The target was a YdhG-like domain-containing protein from Eubacteriales.

Target sequence: MKEQIKEQINSYSVEVVDMFEHLRQLLFDSAPCEPEEKLWAKLPSYYVGKSFVRLIPFKDHINIEAQAALSHKEELTGYKFTPKGMLQIYFRQDIPSEILKRIFAETLAG

Starting nanobody binder, numbered sequentially along its chain: QLQLQESGPGLVKPSETLSLTCTVSGGSIDSENFYWSWIRQPPGKGLEWIGHIYSWGITLYNPSLENRVTISVDTSKNQFSLKLSSVTAADTAVYYCARGAIGDLDKFDFDYRGQGTLVTVSS

Computed backbone of the complex, before any changes:
Amino acid sequence: MKEQIKEQINSYSVEVVDMFEHLRQLLFDSAPCEPEEKLWAKLPSYYVGKSFVRLIPFKDHINIEAQAALSHKEELTGYKFTPKGMLQIYFRQDIPSEILKRIFAETLAG
Amino acid sequence: QLQLQESGPGLVKPSETLSLTCTVSGGSIDSENFYWSWIRQPPGKGLEWIGHIYSWGITLYNPSLENRVTISVDTSKNQFSLKLSSVTAADTAVYYCARGAIGDLDKFDFDYRGQGTLVTVSS
Repeated sequence: MKEQIKEQINSYSVEVVDMFEHLRQLLFDSAPCEPEEKLWAKLPSYYVGKSFVRLIPFKDHINIEAQAALSHKEELTGYKFTPKGMLQIYFRQDIPSEILKRIFAETLAG
Repeated sequence: QLQLQESGPGLVKPSETLSLTCTVSGGSIDSENFYWSWIRQPPGKGLEWIGHIYSWGITLYNPSLENRVTISVDTSKNQFSLKLSSVTAADTAVYYCARGAIGDLDKFDFDYRGQGTLVTVSS
């Protein structure tokens, strides 16, 4: 994990940090090649070419910006989306790993 | 309709602190979807990005200004602010506040911008 991203997420609760690391691992496991990890405007971002996923941590949830997320909305019953289509996962929810792997793979394939 | 309005003194003495407030109306500043920015245009020059803030407090500053800049947000007043310390004549500019949406591409796009306010640094 890039040092600047590690420094940013360490300001959050252990529950949010653990979820961030889990989501990051799912993203790396699902990508067609190793993503470029960087901060875009201080937001943790993962690029394959021009395709990207963002993992945006908050006090009790993470917003996932991924282009394919809305197309899987019917499989994500019980999860909220922001008005701009980011998937929200609260640390007390289960991580929907199988659907997220598809979302990340579809998003990062372009 | 979202509107952004800059306010603050139009004249600031050298070595003092420039202080501006942006009041947001027609929408909430407290959003996970947007960032709130300050930009400026010195006379006869191009636009210069100063920095931005998210409503949850994370800031990003232009490296050339970061030692003198503070951007803050007050969600209860639906406002965000700029403080630029130790000003000189080089800080004379039209200052704009702006909103952009988080995360489409590798660039900052502003969907709303204020009318701008001229700040002159002069004895």

All the structures and binding outcomes that follow came from computation, and none was measured.

The first variant, p.Glu32Gly in the binder's CDR1, scored below the starting design. The edit removed an acidic side chain and gave the loop more freedom. Neither version could be placed reliably on the target, so no contact explained the drop, and the start remained the running best.

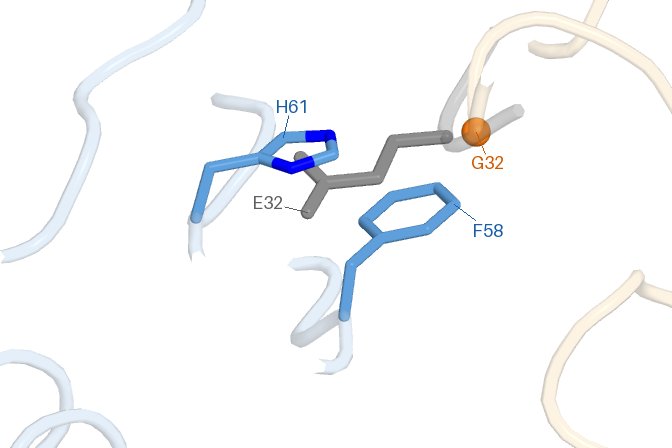
The p.Glu32Gly edit near target Phe58 and His61, with the old binder laid onto the new pose, the old side chain in gray, the new residue in orange and target residues in blue. The close-ups each come from a single predicted structure, whose polar contacts are dashed; only those that persist from model to model count as bonds in the text.

Reversing the charge at that position, with p.Glu32Arg, was also expected to reduce affinity. A long, positive side chain replaced the carboxylate, but the binding geometry stayed too uncertain to say what it faced.

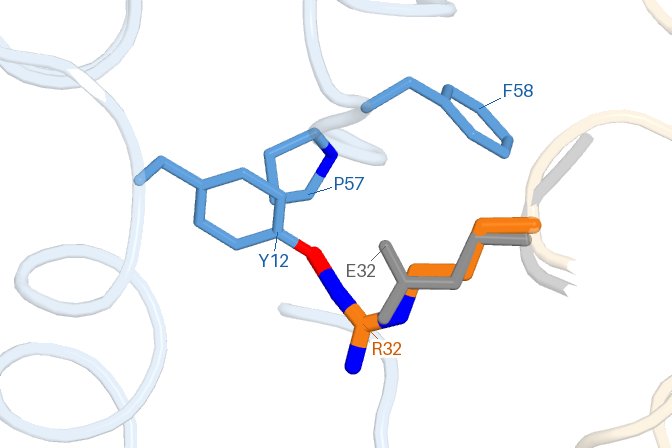
The p.Glu32Arg edit with target Tyr12, Pro57 and Phe58, the old binder overlaid on the new pose.

In CDR2, p.Trp56Leu was disfavored by the calculation relative to the start. Leucine kept the position hydrophobic while giving up the broad, flat indole ring. Lost packing surface was a possible reason, though there was no dependable pose to check it against.

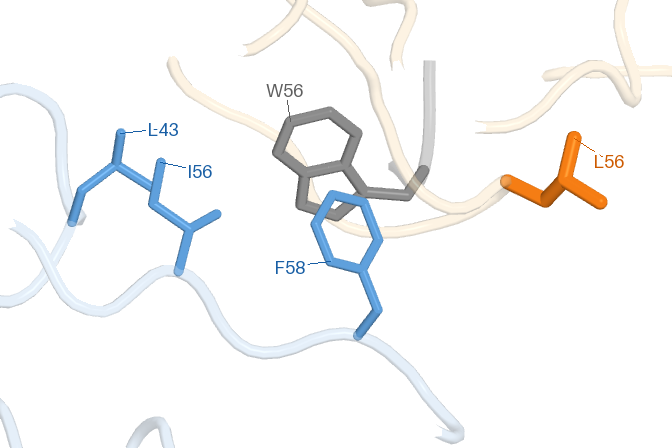
The p.Trp56Leu edit with target Leu43, Ile56 and Phe58.

The variant p.Glu32Met/p.Tyr54Leu was expected to be a weaker binder than the start. It put nonpolar side chains in place of a CDR1 acid and a CDR2 phenol. The complex remained ill defined, and the cost could have come from either edit.

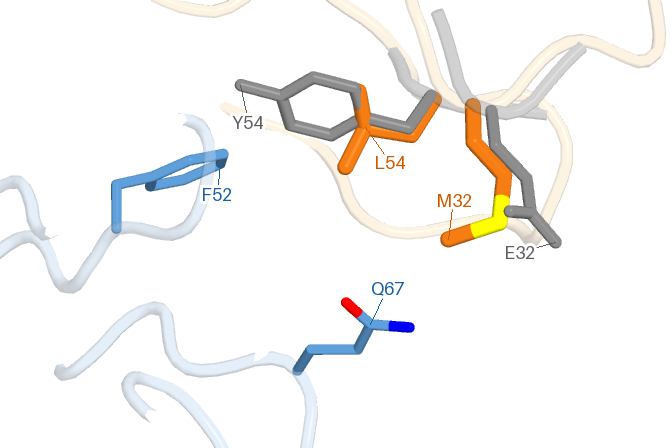
The p.Glu32Met/p.Tyr54Leu edits with target Phe52 and Gln67, the old binder overlaid on the new pose.

Next, p.Tyr54Ser/p.Gly103Pro was predicted to be damaging. Serine retained a hydroxyl in CDR2 without the ring that had carried it, while proline constrained a flexible point in CDR3. With the binder's placement unresolved, contacts offered no explanation.

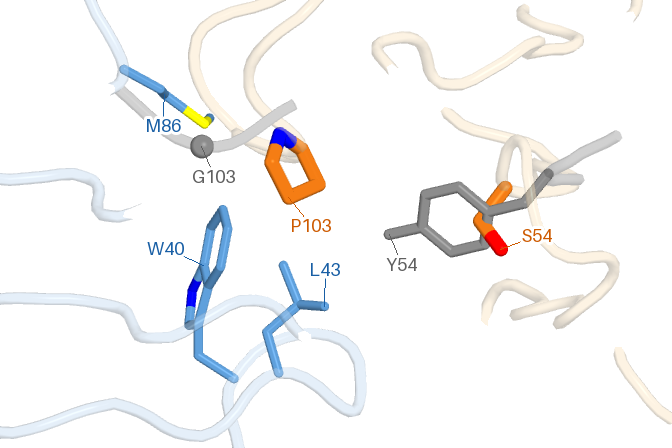
The p.Tyr54Ser/p.Gly103Pro edits with target Trp40, Leu43 and Met86, the old binder overlaid on the new pose.

Within CDR3, p.Ile102Glu/p.Asp104Met scored below the start. Together these edits swapped the order of a hydrophobic and an acidic residue, leaving the net charge unchanged. No trustworthy binding mode emerged from the rearrangement.

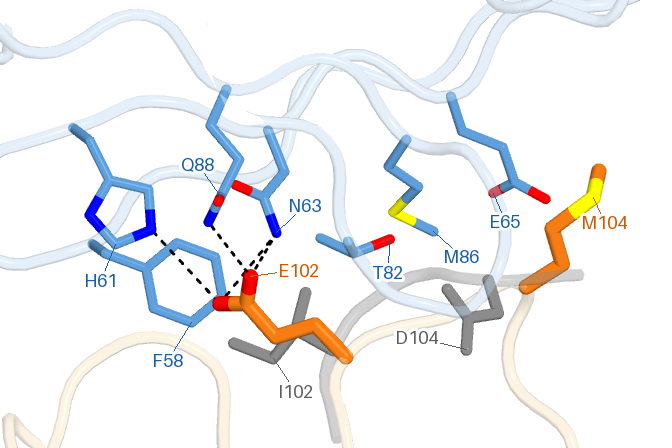
The p.Ile102Glu/p.Asp104Met edits with target Phe58, His61, Asn63, Glu65, Thr82, Met86 and Gln88, the old binder overlaid on the new pose.

The calculation disfavored p.Tyr54Phe as well. Because this CDR2 edit removed only the hydroxyl, the result suggested a role for that group, although the uncertain structures could not identify a partner.

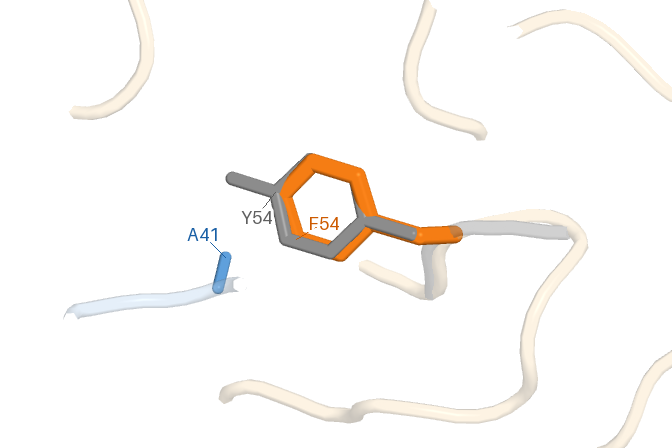
The p.Tyr54Phe edit with target Ala41, the old binder overlaid on the new pose.

The CDR3 edit p.Asp104Ile was expected to reduce affinity. A branched hydrocarbon took the place of a small, charged side chain, and the added hydrophobic surface did not settle the binder onto the target.

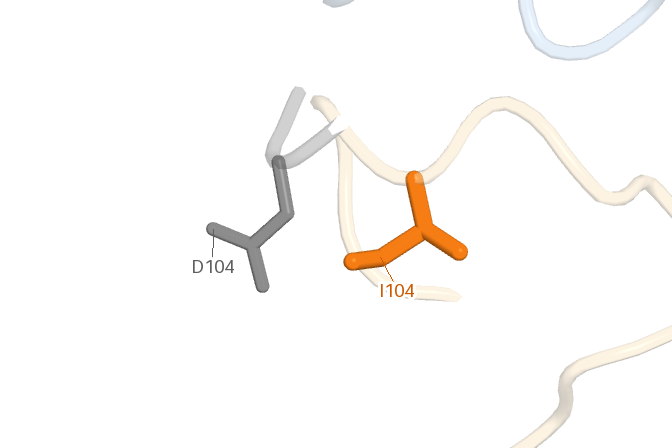
The p.Asp104Ile edit, with the old binder overlaid on the new pose and no target residue near enough to draw.

Back in CDR1, p.Glu32Tyr scored below the running best, again without a reliable pose. Glycine, arginine and tyrosine had each now fared worse than glutamate here. Since they differed so widely in size, the missing carboxylate was a plausible common cause.

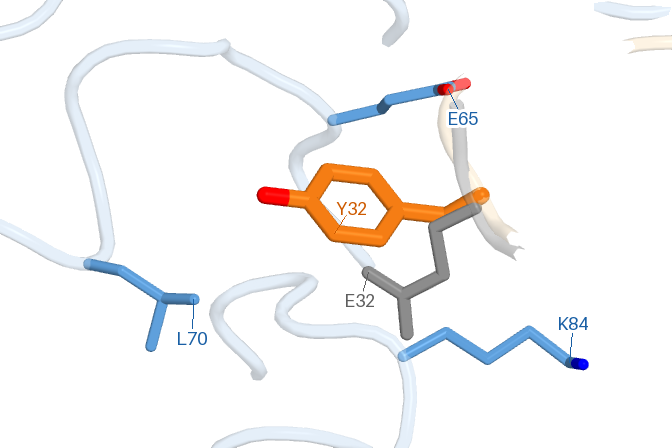
The p.Glu32Tyr edit with target Glu65, Leu70 and Lys84, the old binder overlaid on the new pose.

With p.Tyr54Arg, the nanobody was expected to be a weaker binder, and the start was still the running best. Arginine offered hydrogen-bond donors on a flexible, charged chain instead of an aromatic ring, but its modelled contacts were too doubtful to interpret.

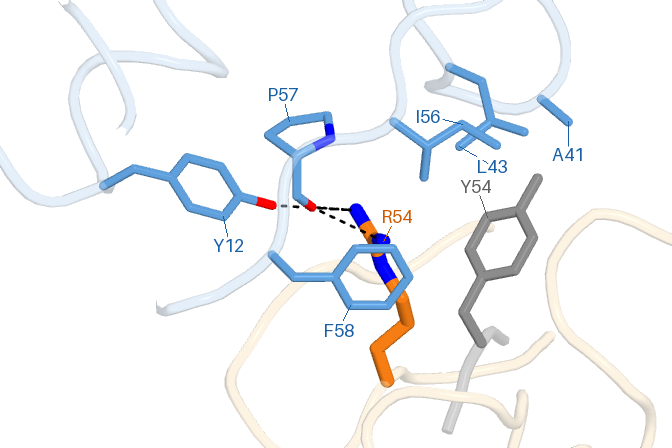
The p.Tyr54Arg edit with target Tyr12, Ala41, Leu43, Ile56, Pro57 and Phe58.

The CDR3 variant p.Gly103Glu/p.Phe108Gln scored far above the start and became the running best. Where the start had lacked a dependable pose, there was now an interface to read. The binder's new Glu103 lay against target Lys84, bringing an acid near a basic side chain, although the contact was modelled as packing and not as a salt bridge. Binder Gln108 made no consistent contact with the target.

Replacing glycine may have steadied the loop, and removing the phenylalanine may have changed how it folded against the rest of the nanobody. Neither edit was tried alone, so the credit belonged to the pair, and both were carried forward.

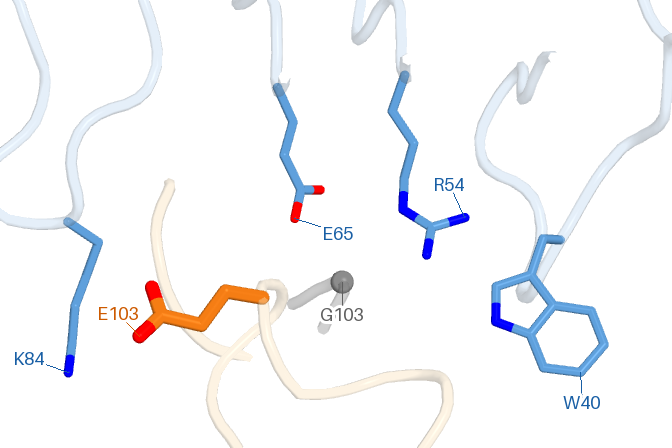
The p.Gly103Glu edit with target Trp40, Arg54, Glu65 and Lys84.

On that background, p.Leu60Asn in CDR2 was expected to enhance affinity. Leucine had rested against Ala41 and Lys42 in a target loop. Asparagine preserved that packing and added a hydrogen bond to the backbone of Ala41. Loops often leave backbone groups available for pairing, which probably explained why an amide suited this spot better than a hydrocarbon of similar size. The edit joined the running best.

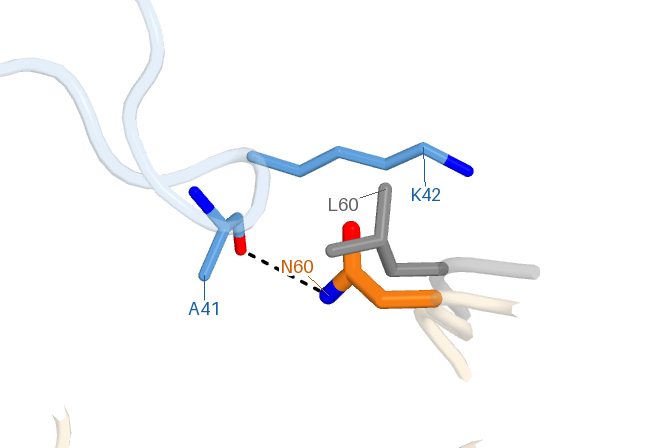
The p.Leu60Asn edit with target Ala41 and Lys42.

The variant p.Glu32Asp/p.Trp56Gly was predicted to be severely damaging and was not kept. In the running best, binder Glu32 hydrogen-bonded to His61, Asn63 and Gln88 on the target's strands, and both it and binder Trp56 leaned on target Phe58. After the edits, the binder could no longer be positioned with confidence.

Aspartate kept the charge but was shorter by a methylene, perhaps too short to reach those polar partners, while glycine left nothing to cover Phe58. Either loss, or both together, could have accounted for the result.

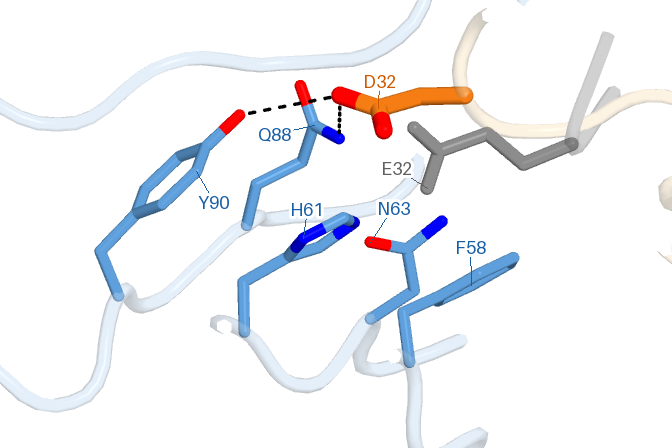
The p.Glu32Asp edit with target Phe58, His61, Asn63, Gln88 and Tyr90.

The calculation strongly disfavored p.Asn60Gly. Without the side chain, the hydrogen bond and packing with target Ala41 disappeared, and the residue only grazed target Lys42. The neighbouring binder Thr59 also lost its backbone hydrogen bond to Lys42.

Changes spread to the other loops. Binder Ala101 left target Lys84, and binder Glu103 lost a hydrogen bond to target Thr82. In their place, binder Asn33 bonded to Thr82 and, along with binder Phe34, settled against Lys84. Those gains evidently did not compensate, which suggested that Asn60 helped anchor CDR2. Asparagine was retained.

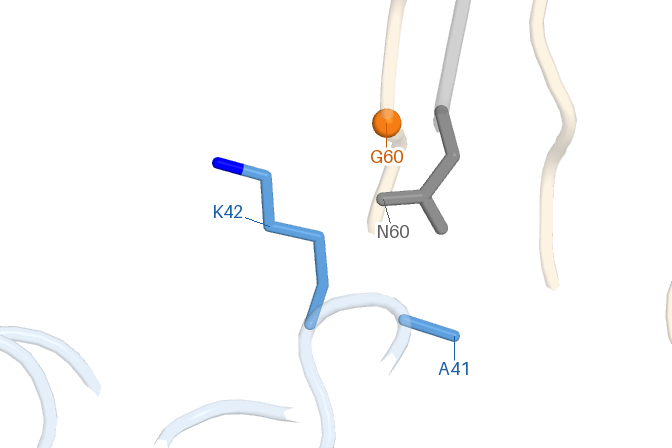
The p.Asn60Gly edit with target Ala41 and Lys42.

In CDR3, p.Asp106Ser was expected to give a weaker binder than the running best. Aspartate had packed against target Trp40 and formed a salt bridge with target Arg54, both on strands. Serine still touched the tryptophan but had no charge to offer the arginine. Binder Ile102 picked up a contact with target Met86, apparently too little to repay the lost ion pair, and Asp106 stayed.

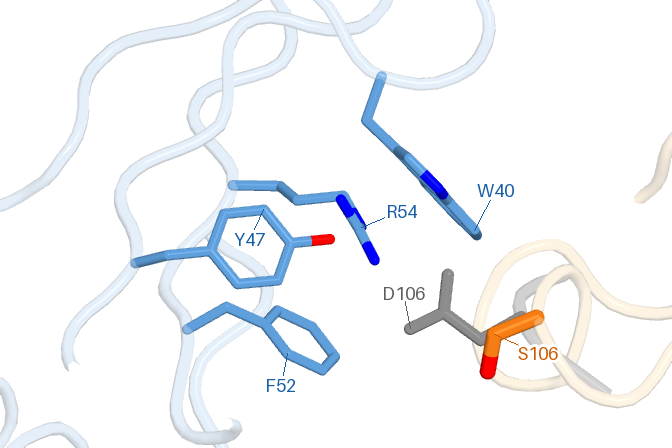
The p.Asp106Ser edit with target Trp40, Tyr47, Phe52 and Arg54.

The CDR2 variant p.Tyr54Lys scored far below the running best. Tyrosine had hydrogen-bonded to the backbone of target Ala41 while lying against target Leu43, whereas with lysine no reliable pose remained. A rigid ring tipped with a hydroxyl seemed to serve both purposes at once. That reading agreed with the earlier phenylalanine and arginine results and, less directly, with the paired edits that introduced leucine or serine.

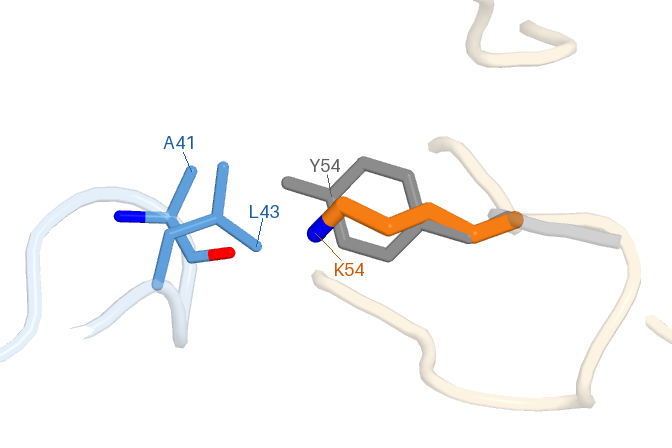
The p.Tyr54Lys edit with target Ala41 and Leu43, the variant overlaid on the earlier design's pose.

The CDR1 edit p.Asn33Asp was predicted to be highly advantageous, and it was kept. Asparagine had only brushed Thr82 and Pro83 in a target loop. Aspartate hydrogen-bonded to Thr82 and to the backbone of target Lys84, and also packed against that lysine.

The surroundings adjusted too. Binder Phe34 came against Lys84 as binder Ala101 moved off it. Binder Glu103 gave up its hydrogen bond to Thr82 and its contact with target Met86 and formed a salt bridge with Lys84, while binder Ile102 took over the packing against Met86. Since the edit barely altered side-chain size, the likely explanation was that a charged hydrogen-bond acceptor suited this lysine-bearing loop, with the rearranged neighbours perhaps adding to the gain.

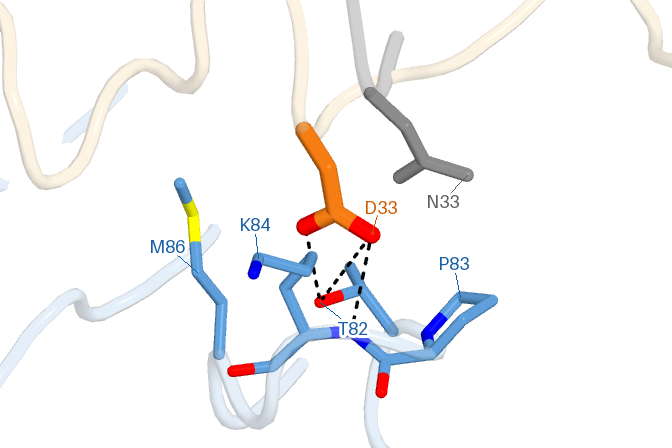
The p.Asn33Asp edit with target Thr82, Pro83, Lys84 and Met86.

The best design overall thus carried p.Asn33Asp/p.Leu60Asn/p.Gly103Glu/p.Phe108Gln. It was expected to be a much stronger binder than the start, and its interface was modelled with confidence.

Its sequence was: QLQLQESGPGLVKPSETLSLTCTVSGGSIDSEDFYWSWIRQPPGKGLEWIGHIYSWGITNYNPSLENRVTISVDTSKNQFSLKLSSVTAADTAVYYCARGAIEDLDKQDFDYRGQGTLVTVSS

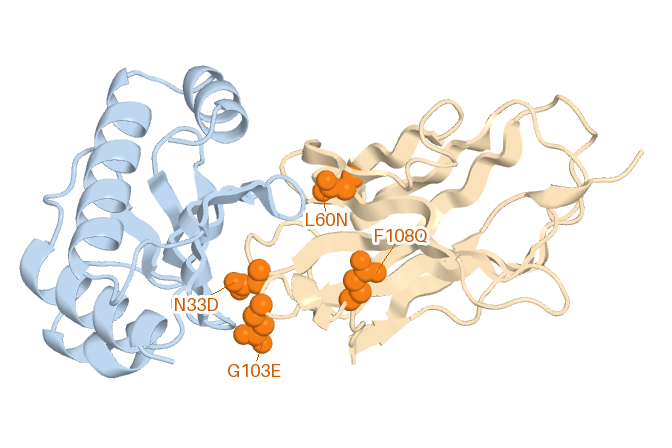
The whole final complex, with the target in pale blue, the binder in pale orange and the side chains that differ from the start as orange spheres.

Taken together, the predictions favored a binder that brought acidic side chains to specific polar and basic sites on this target. Binder Glu32 reached target His61, Asn63 and Gln88, and binder Asp33 and Glu103 engaged the target loop around Lys84. Binder Asp106 paired with target Arg54 and, in the final model, both packed against and hydrogen-bonded to target Trp40 and Tyr47. Glutamine at binder position 108 belonged to the favored combination, though its own contribution was unknown.

Along the target's Ala41 to Leu43 stretch, the calculation preferred side chains that could both pack and bond to the backbone, namely tyrosine at binder position 54 and asparagine at 60, with binder Ile58 and the Thr59 backbone holding target Lys42. Nonpolar contacts completed the modelled interface: binder Trp56 on target Phe58, binder Phe34 on target Lys84, binder Ile102 on target Met86, and binder Leu105 on target Trp40 and Ala41.

The predictions argued against removing the binder's charge at 32 or 106, replacing Tyr54 even with phenylalanine, shrinking Trp56, or stripping position 60 to glycine. For Glu32 and Trp56, that advice rested on uncertain poses and paired edits, while the clearest single-edit evidence supported Asp33, Tyr54, Asn60 and Asp106.